User: The target is the tRNA threonylcarbamoyladenosine biosynthesis protein TsaE from Capnocytophaga.

Target sequence: MQYTLSQIDSIAETLVREELPHSHKVLLFQGAMGAGKTTLIKALCEQLGVGDRVSSPTFSLVNEYQSPSGTIYHFDLYRIEQQQEALDFGIEEYWDSGAWCFVEWAERIPSLLPASYTEVLITALDEHTRRLTIVQHNE

Starting minibinder: SEEEAIRIFIRSVSGYMKLINYFLKNGEPKEAIEAFIKILEEFKEAKIEAIKYLKEKGDEKMYSIALAMYRLFLRRLEELKRKAAQ

A model of the two together, with the target as the first chain:
């Protein structure tokens, strides 16, 4: 599907209604830096009913939010230099928690990914337009 | 070091969560689950002091990671308690 950045709330609402019910709980957001991964994740959190914008991504690898449907975790792994760093903070335990796990820069931890996950590919078509491709990875 | 202290904290909490997962997925007797819950309650109380220590002496990143893992453990313990009550 295709959207402009000004349509972010509309596309997030569509994803929550149409795609998330059929997705794995662990979602990997793929795209180049500046593709809009974090912006989309924040919009998804809002559509899922997160009331507070408590995300503090400056130095935190994992942010926790509460929603009516349960806990949401947002991982930004951009600054991970070694997979051992993610293993050291127990990232694998989050996969089994039953919570939504929205992961940016999952390519930093290829050996630590769960067996099943949903991939959300964001491709910049131009400065303002994005294409979204969703792929299910089933074990 | 404080980095090693946080690693040890995460490893011990993670180890108990793996056992919680085992009990949640397998049909263990109610009595075994209840005995394990007693162990987990003692562990929970013992880790409160570790969290307080990291809040006061650890850096903000390390404290945030430890707190997130401890909160995850608390949720998983509550799931196990609910299973035992059924």
């Amino acid at each position: 599907m295709q959207y402009t950045l000004s349509q972010i709330d509309s596309i997030a609402e569509t994803l929550v209604r149409e795609e998330l019910p059929h997705s794995h709980k662990v979602l990997l957001f793929q795209g180049a830096m500046g593709a809009g991964k974090t912006t989309l994740i924040k919009a998804l959190c809002e559509q899922l009913g997160v009331g507070d914008r408590v995300s503090s991504p400056t130095f935190s690898l994992v942010n926790e939010y509460q929603s009516p449907s349960g806990t949401i975790y947002h991982f930004d792994l951009y600054r991970i230099e070694q997979q051992q760093e993610a293993l050291d903070f127990g990232i694998e335990e989050y996969w089994d928690s039953g919570a939504w796990c929205f992961v940016e820069w999952a390519e930093r931890i290829p050996s630590l990914l769960p067996a099943s996950y949903t991939e959300v590919l964001i491709t910049a078509l131009d400065e303002h337009t994005r294409r979204l491709t969703i792929v299910q990875h089933n074990e | 070091s404080e980095e090693e202290a946080i690693r040890i904290f995460i490893r011990s909490v993670s180890g108990y969560m793996k056992l919680i997962n085992y009990f949640l997925k397998n049909g263990e007797p109610k009595e075994a689950i209840e005995a394990f819950i007693k162990i987990l309650e003692e562990f929970k109380e013992a880790k409160i002091e570790a969290i307080k220590y990291l809040k006061e002496k650890g850096d903000e990143k390390m404290y945030s990671i430890a707190l997130a893992m401890y909160r995850l453990f608390l949720r998983r313990l509550e799931e196990l308690k609910r299973k035992a009550a059924q």

Reply: Every structure and every effect on binding described here is a computer prediction, not a measurement.

User: What happens if the binder takes the swaps A68F and L72K, both in helix 3?

Reply: Predicted affinity falls sharply, and no reliable binding mode emerges. In the starting design, Ala68 only grazes target Val62 and Tyr94, while Leu72 rests against target Glu93 and Tyr94. Phenylalanine may crowd the former site, and lysine puts a charge in the latter. The starting design remains the incumbent, the best so far.

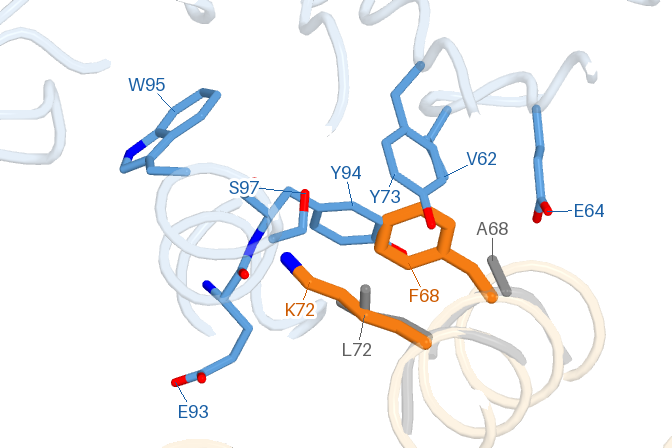
A68F and L72K overlaid on the starting pose near target Val62, Glu93 and Tyr94, with old side chains gray, new ones orange and target residues blue. Dashes in these pictures mark polar contacts in a single prediction; some don't hold up in repeat predictions, and the text doesn't count them.

User: What about K18R, in helix 1?

Reply: Predicted affinity is essentially unchanged, so the incumbent stays. Arginine keeps lysine's salt bridge to target Glu93 and adds packing there, but binder Ser14 loses its hydrogen bond to that glutamate. The changes may cancel.

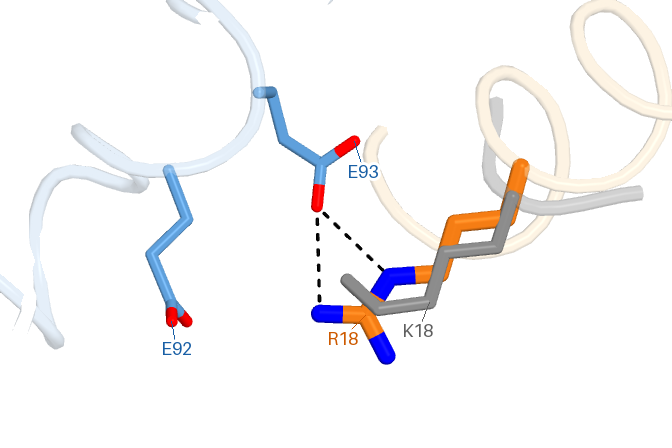
K18R beside target Glu92 and Glu93.

User: How does a candidate with M69E and R76V fare?

Reply: The calculation strongly disfavors it and finds no convincing arrangement. Binder Met69 lies against target Gly90 and Glu93, so glutamate would plausibly bring like charges together. Arg76 only brushes target Asp96 and Ser97, though its loss could also matter.

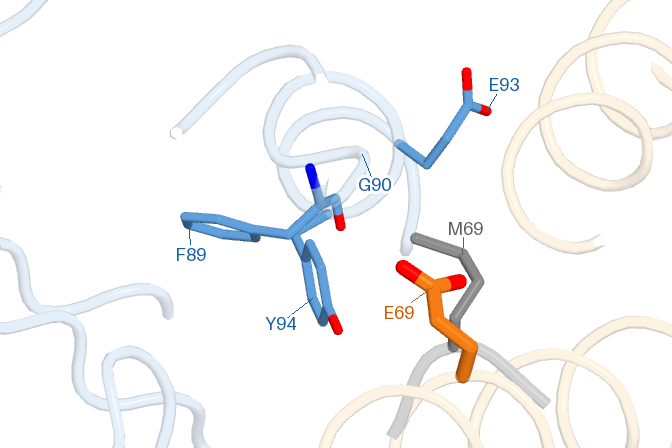
M69E overlaid on the incumbent's pose near target Phe89, Gly90, Glu93 and Tyr94.

User: And K18N with K61I?

Reply: The modelled interface deteriorates badly, leaving the binder's placement uncertain. Asparagine cannot form Lys18's salt bridge to target Glu93, and branched isoleucine may not reproduce the contact between Lys61, in helix 3, and target Leu61.

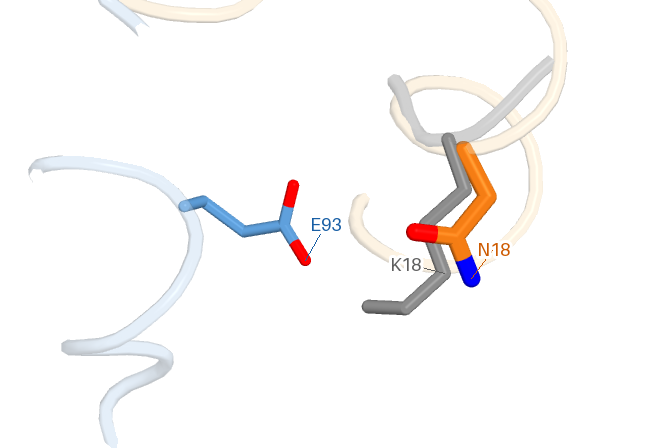
K18N overlaid on the incumbent's pose beside target Glu93.

User: Suppose K18N is paired with K61R.

Reply: This too is expected to reduce affinity greatly, again without a dependable pose. Arginine preserves a long, positive side chain by target Leu61, so suspicion falls on the shared loss of charge near target Glu93. However, K18N is not tested alone.

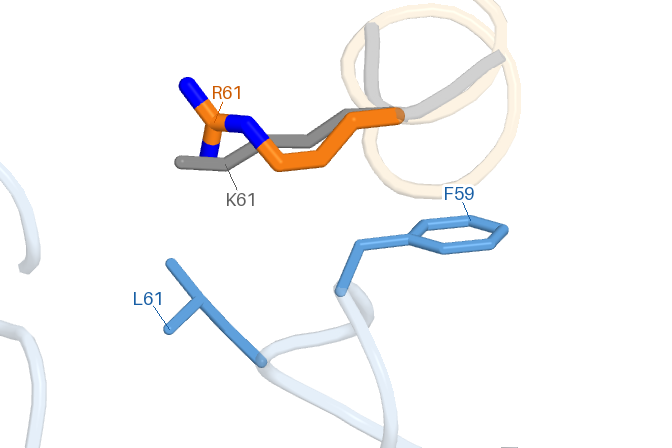
K61R overlaid on the incumbent's pose near target Phe59 and Leu61.

User: What do M17L and Y63L do?

Reply: Predicted affinity rises, and this candidate becomes the incumbent. Leu17, in helix 1, packs against target Glu93 as methionine does, while position 63, in helix 3, has no lasting target contact with either residue. Binder Lys61 gains contact with target Phe59. The helices may settle differently, but neither swap can be credited individually.

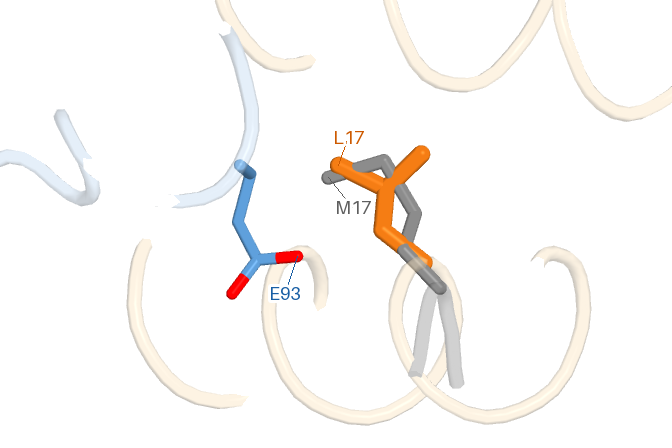
M17L beside target Glu93.

User: Next, A68N with R76T?

Reply: The pair is heavily disfavored by the calculation. Asn68 goes beyond alanine's light touch, packing against target Val62 and hydrogen bonding to its backbone. Thr76, however, gives up the incumbent arginine's hydrogen bond to the backbone of target Asp96 and its contact with Ser97. That loss, or the cost of burying a polar amide, may outweigh the gain.

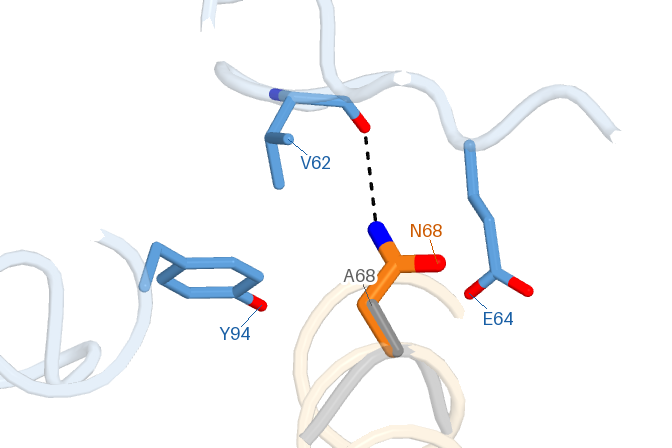
A68N among target Val62, Glu64 and Tyr94.

User: How about A68M and M69N?

Reply: The modelled interface deteriorates, and the binder shifts. Met68 reaches target Val62, Phe89 and Tyr94, but Asn69 trades methionine's packing on target Gly90, Glu93 and Tyr94 for a hydrogen bond to the Asp88 backbone. Binder Arg11 gains a salt bridge to target Asp88, while Ile10 leaves target Phe89 and Ser14 leaves target Glu93. The new contacts apparently fail to replace the old fit.

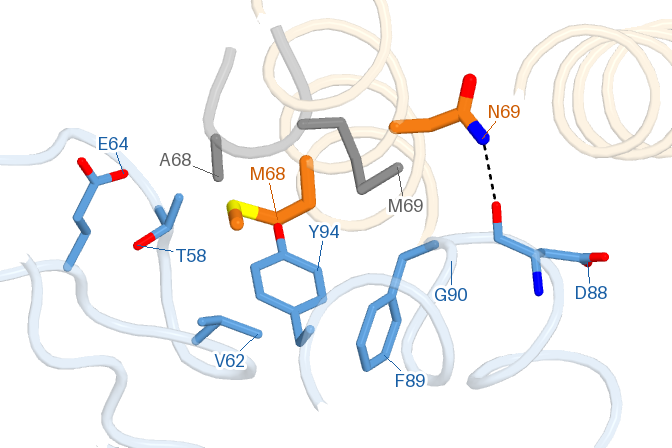
A68M and M69N near target Val62, Asp88, Phe89, Gly90 and Tyr94.

User: What does K61Y do on its own?

Reply: It is expected to enhance affinity and joins the incumbent. Lysine contacts target Phe59, whereas tyrosine lies against both Phe59 and Ser60. A broad aromatic ring probably covers this target loop better than a flexible, charged chain.

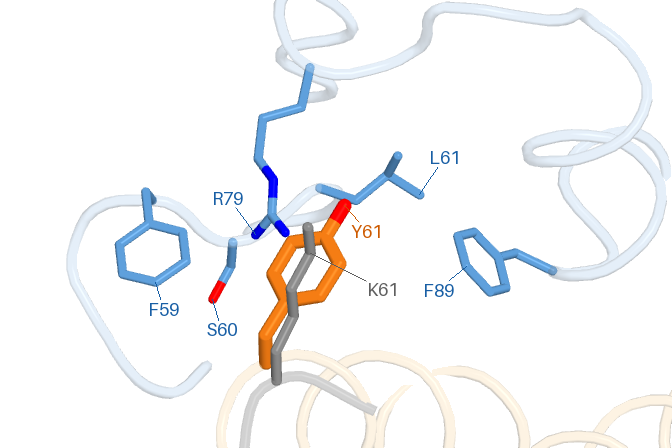
K61Y near target Phe59, Ser60 and Leu61.

User: Then Y61F together with R71G?

Reply: Predicted affinity drops steeply, with no trustworthy pose. Phenylalanine retains the ring that meets target Phe59 and Ser60, losing only the hydroxyl. Glycine removes Arg71's salt bridge to target Glu64 and can destabilize helix 3, making it the likelier cause, although the swaps are not separated.

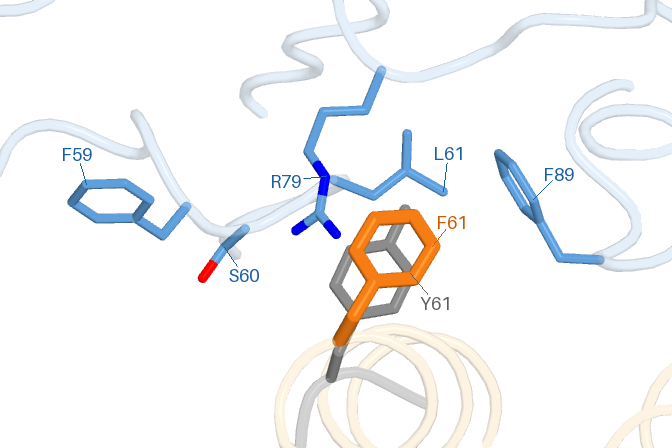
Y61F near target Phe59, Ser60 and Leu61.

User: What comes of S14A and N26H?

Reply: The modelled interface improves, and both swaps are carried forward. Ala14 gives up serine's hydrogen bond to target Glu93 and only skims Gly90 and Glu93. Binder Asn21 now hydrogen bonds to that glutamate, and Lys25 meets target Asp96. Meanwhile, binder Arg7 loses its salt bridge to target Asp88, and Met69 and Leu72 lose contact with target Glu93. Loop position 26 makes no persistent target contact before or after. Alanine may stabilize or reseat helix 1, but its share is unresolved.

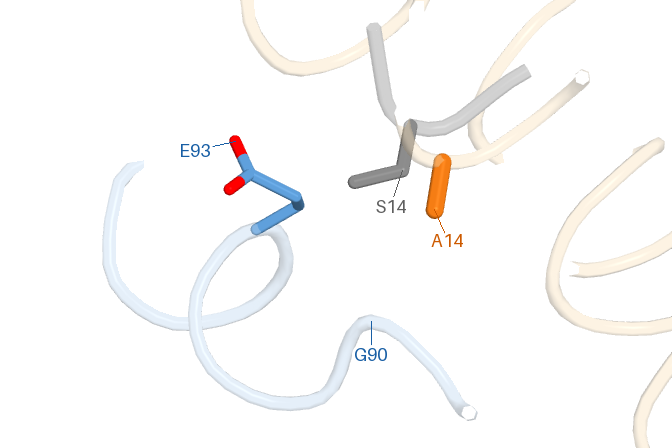
S14A beside target Gly90 and Glu93.

User: And I10F with Y22I, both in helix 1?

Reply: The calculation disfavors them. Phe10 touches target Phe89 just as isoleucine does, and position 22 stays off the interface. Binder Met69 moves from target Gly90 to Phe89, while Asn21 and Lys25 lose their contacts with target Glu93 and Asp96. The larger ring or altered internal packing may displace the helix.

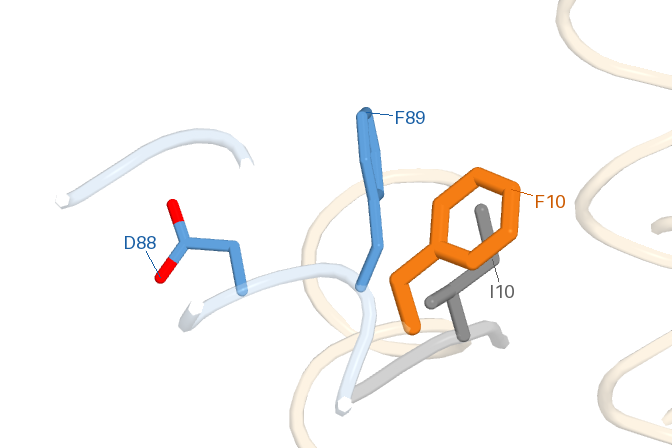
I10F near target Asp88 and Phe89.

User: What about L72K alone?

Reply: Predicted affinity plunges, and the complex has no well-defined arrangement. Binder Leu72 packs against target Tyr94, a contact that seems to need a nonpolar partner despite the acidic residues nearby. This swap could therefore suffice to explain the earlier result with A68F.

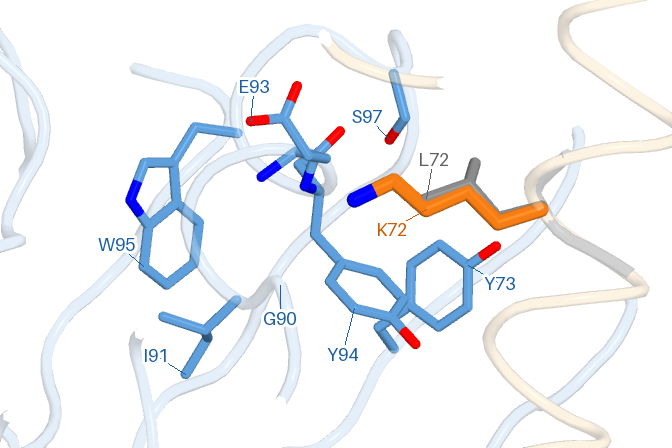
L72K overlaid on the incumbent's pose near target Tyr73, Glu93, Tyr94 and Ser97.

User: And M69Q alone?

Reply: It is expected to reduce affinity substantially. Glutamine abandons methionine's contacts with target Gly90 and Tyr94, instead touching Phe89 and hydrogen bonding to its backbone. Binder Arg11 gains a salt bridge to target Asp88, but Ile10 loses target Phe89 and Arg76 loses target Ser97. Since the side chains are similar in length, polarity is the likely problem.

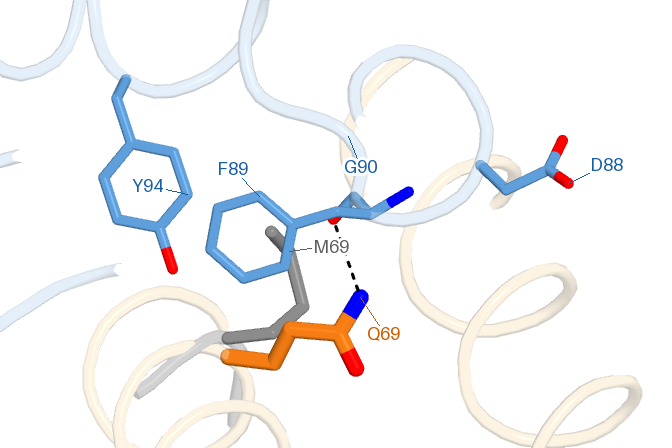
M69Q among target Asp88, Phe89, Gly90 and Tyr94.

User: How do M69I and L72M compare with the incumbent?

Reply: The calculation rates them about level with it, and they are not adopted. Ile69 lacks methionine's packing on target Gly90 and Tyr94 but makes a backbone hydrogen bond with Tyr94. Met72 keeps leucine's contact with target Tyr94 and extends to Glu93 and Ser97. These positions seem to tolerate new shapes that remain hydrophobic, at least in this combination.

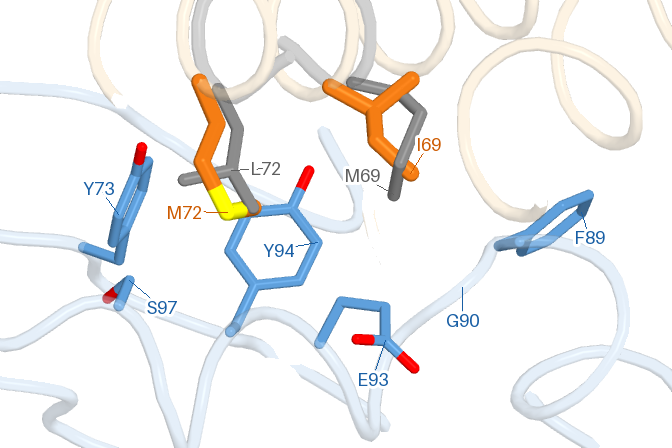
M69I and L72M near target Gly90, Glu93, Tyr94 and Ser97.

User: What if N21R accompanies M69Q?

Reply: Predicted affinity falls, though less than with M69Q alone. Arg21 replaces asparagine's hydrogen bond to target Glu93 with salt bridges to Glu93 and Asp96, which may partly compensate. Gln69 again leaves target Gly90 and Tyr94 for Phe89. Binder Ile10, Lys18 and Lys25 lose their packing on target Phe89, Glu93 and Asp96, respectively.

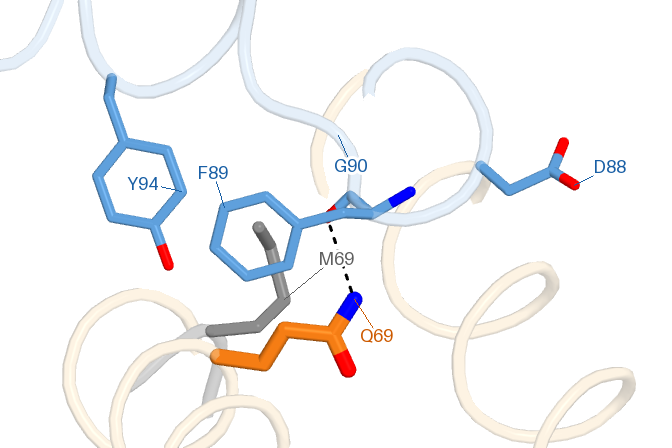
M69Q near target Asp88, Phe89, Gly90 and Tyr94.

User: How does Y61I with A68Y turn out?

Reply: The modelled interface deteriorates severely, and no credible pose remains. Isoleucine removes the ring that the incumbent rests on target Phe59 and Leu61. Tyrosine adds considerable bulk where Ala68 already meets target Val62. Either could be responsible.

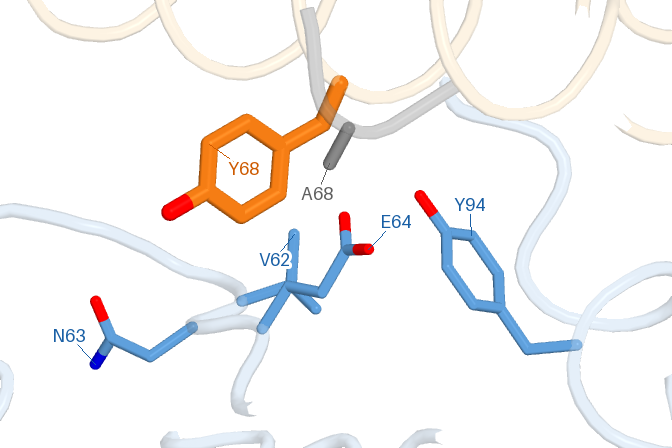
A68Y overlaid on the incumbent's pose near target Val62, Glu64 and Tyr94.

User: And S64K with A68W?

Reply: This candidate is strongly disfavored by the calculation, which cannot place it with confidence. Lysine replaces binder Ser64, whose short side chain suits its hydrogen bond to target Ser60. Tryptophan probably overfills Ala68's space against target Val62, though the lysine could also interfere.

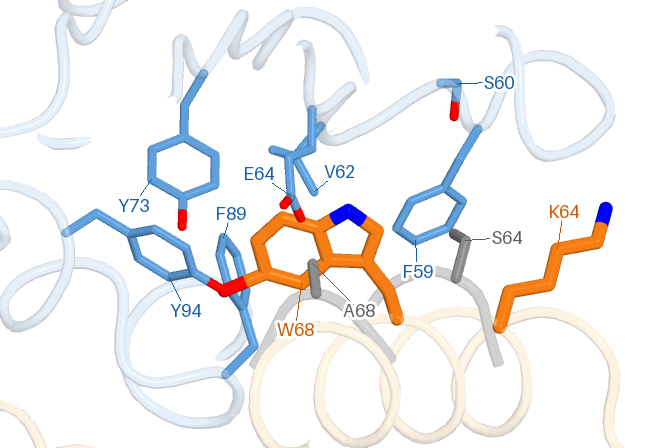
S64K and A68W overlaid on the incumbent's pose near target Ser60, Val62 and Tyr94.

User: Which design comes out best, and what does this target want from a binder?

Reply: The incumbent carrying S14A, M17L, N26H, K61Y and Y63L is best, with a confidently modelled interface and much higher predicted affinity than the start.

Final sequence: SEEEAIRIFIRSVAGYLKLINYFLKHGEPKEAIEAFIKILEEFKEAKIEAIKYLKEKGDEYMLSIALAMYRLFLRRLEELKRKAAQ

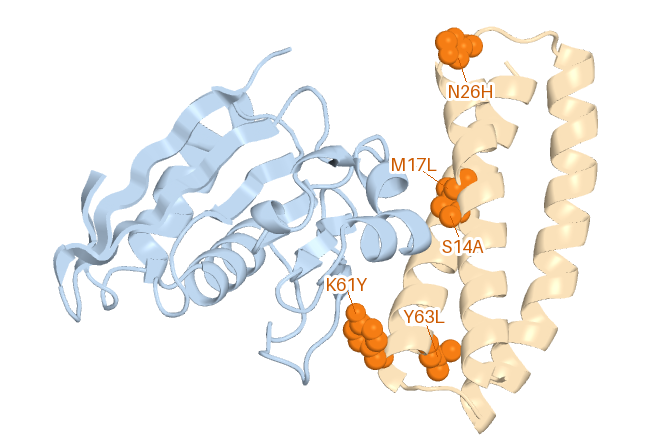
The whole final complex, with the target pale blue, the binder pale orange and side chains that differ from the start as orange spheres.

The predictions favor a hydrophobic center: binder Met69 and Leu72 against target Gly90 and Tyr94, with binder Ile10, Met62 and Ile65 on target Phe89. Along the target's Phe59 to Val62 stretch, they favor tyrosine at binder position 61 and retain small residues at 64 and 68.

Around that center, the favored design meets the target's acidic residues with positive or hydrogen-bonding side chains. Binder Arg71 and Arg75 pair with target Glu64, and Lys25 and Arg76 engage target Asp96. Binder Asn21 hydrogen bonds to target Glu93, against which Leu17 and Lys18 also pack.

The predictions argue most directly against lysine at binder position 72 and glutamine at 69. Other polar residues at 69, enlargement of Ala68, and loss of the positive charge at 18, 71 or 76 also look unfavorable, although that evidence comes only from paired swaps. In these models, an extra hydrogen bond or salt bridge does not make up for disrupted central packing.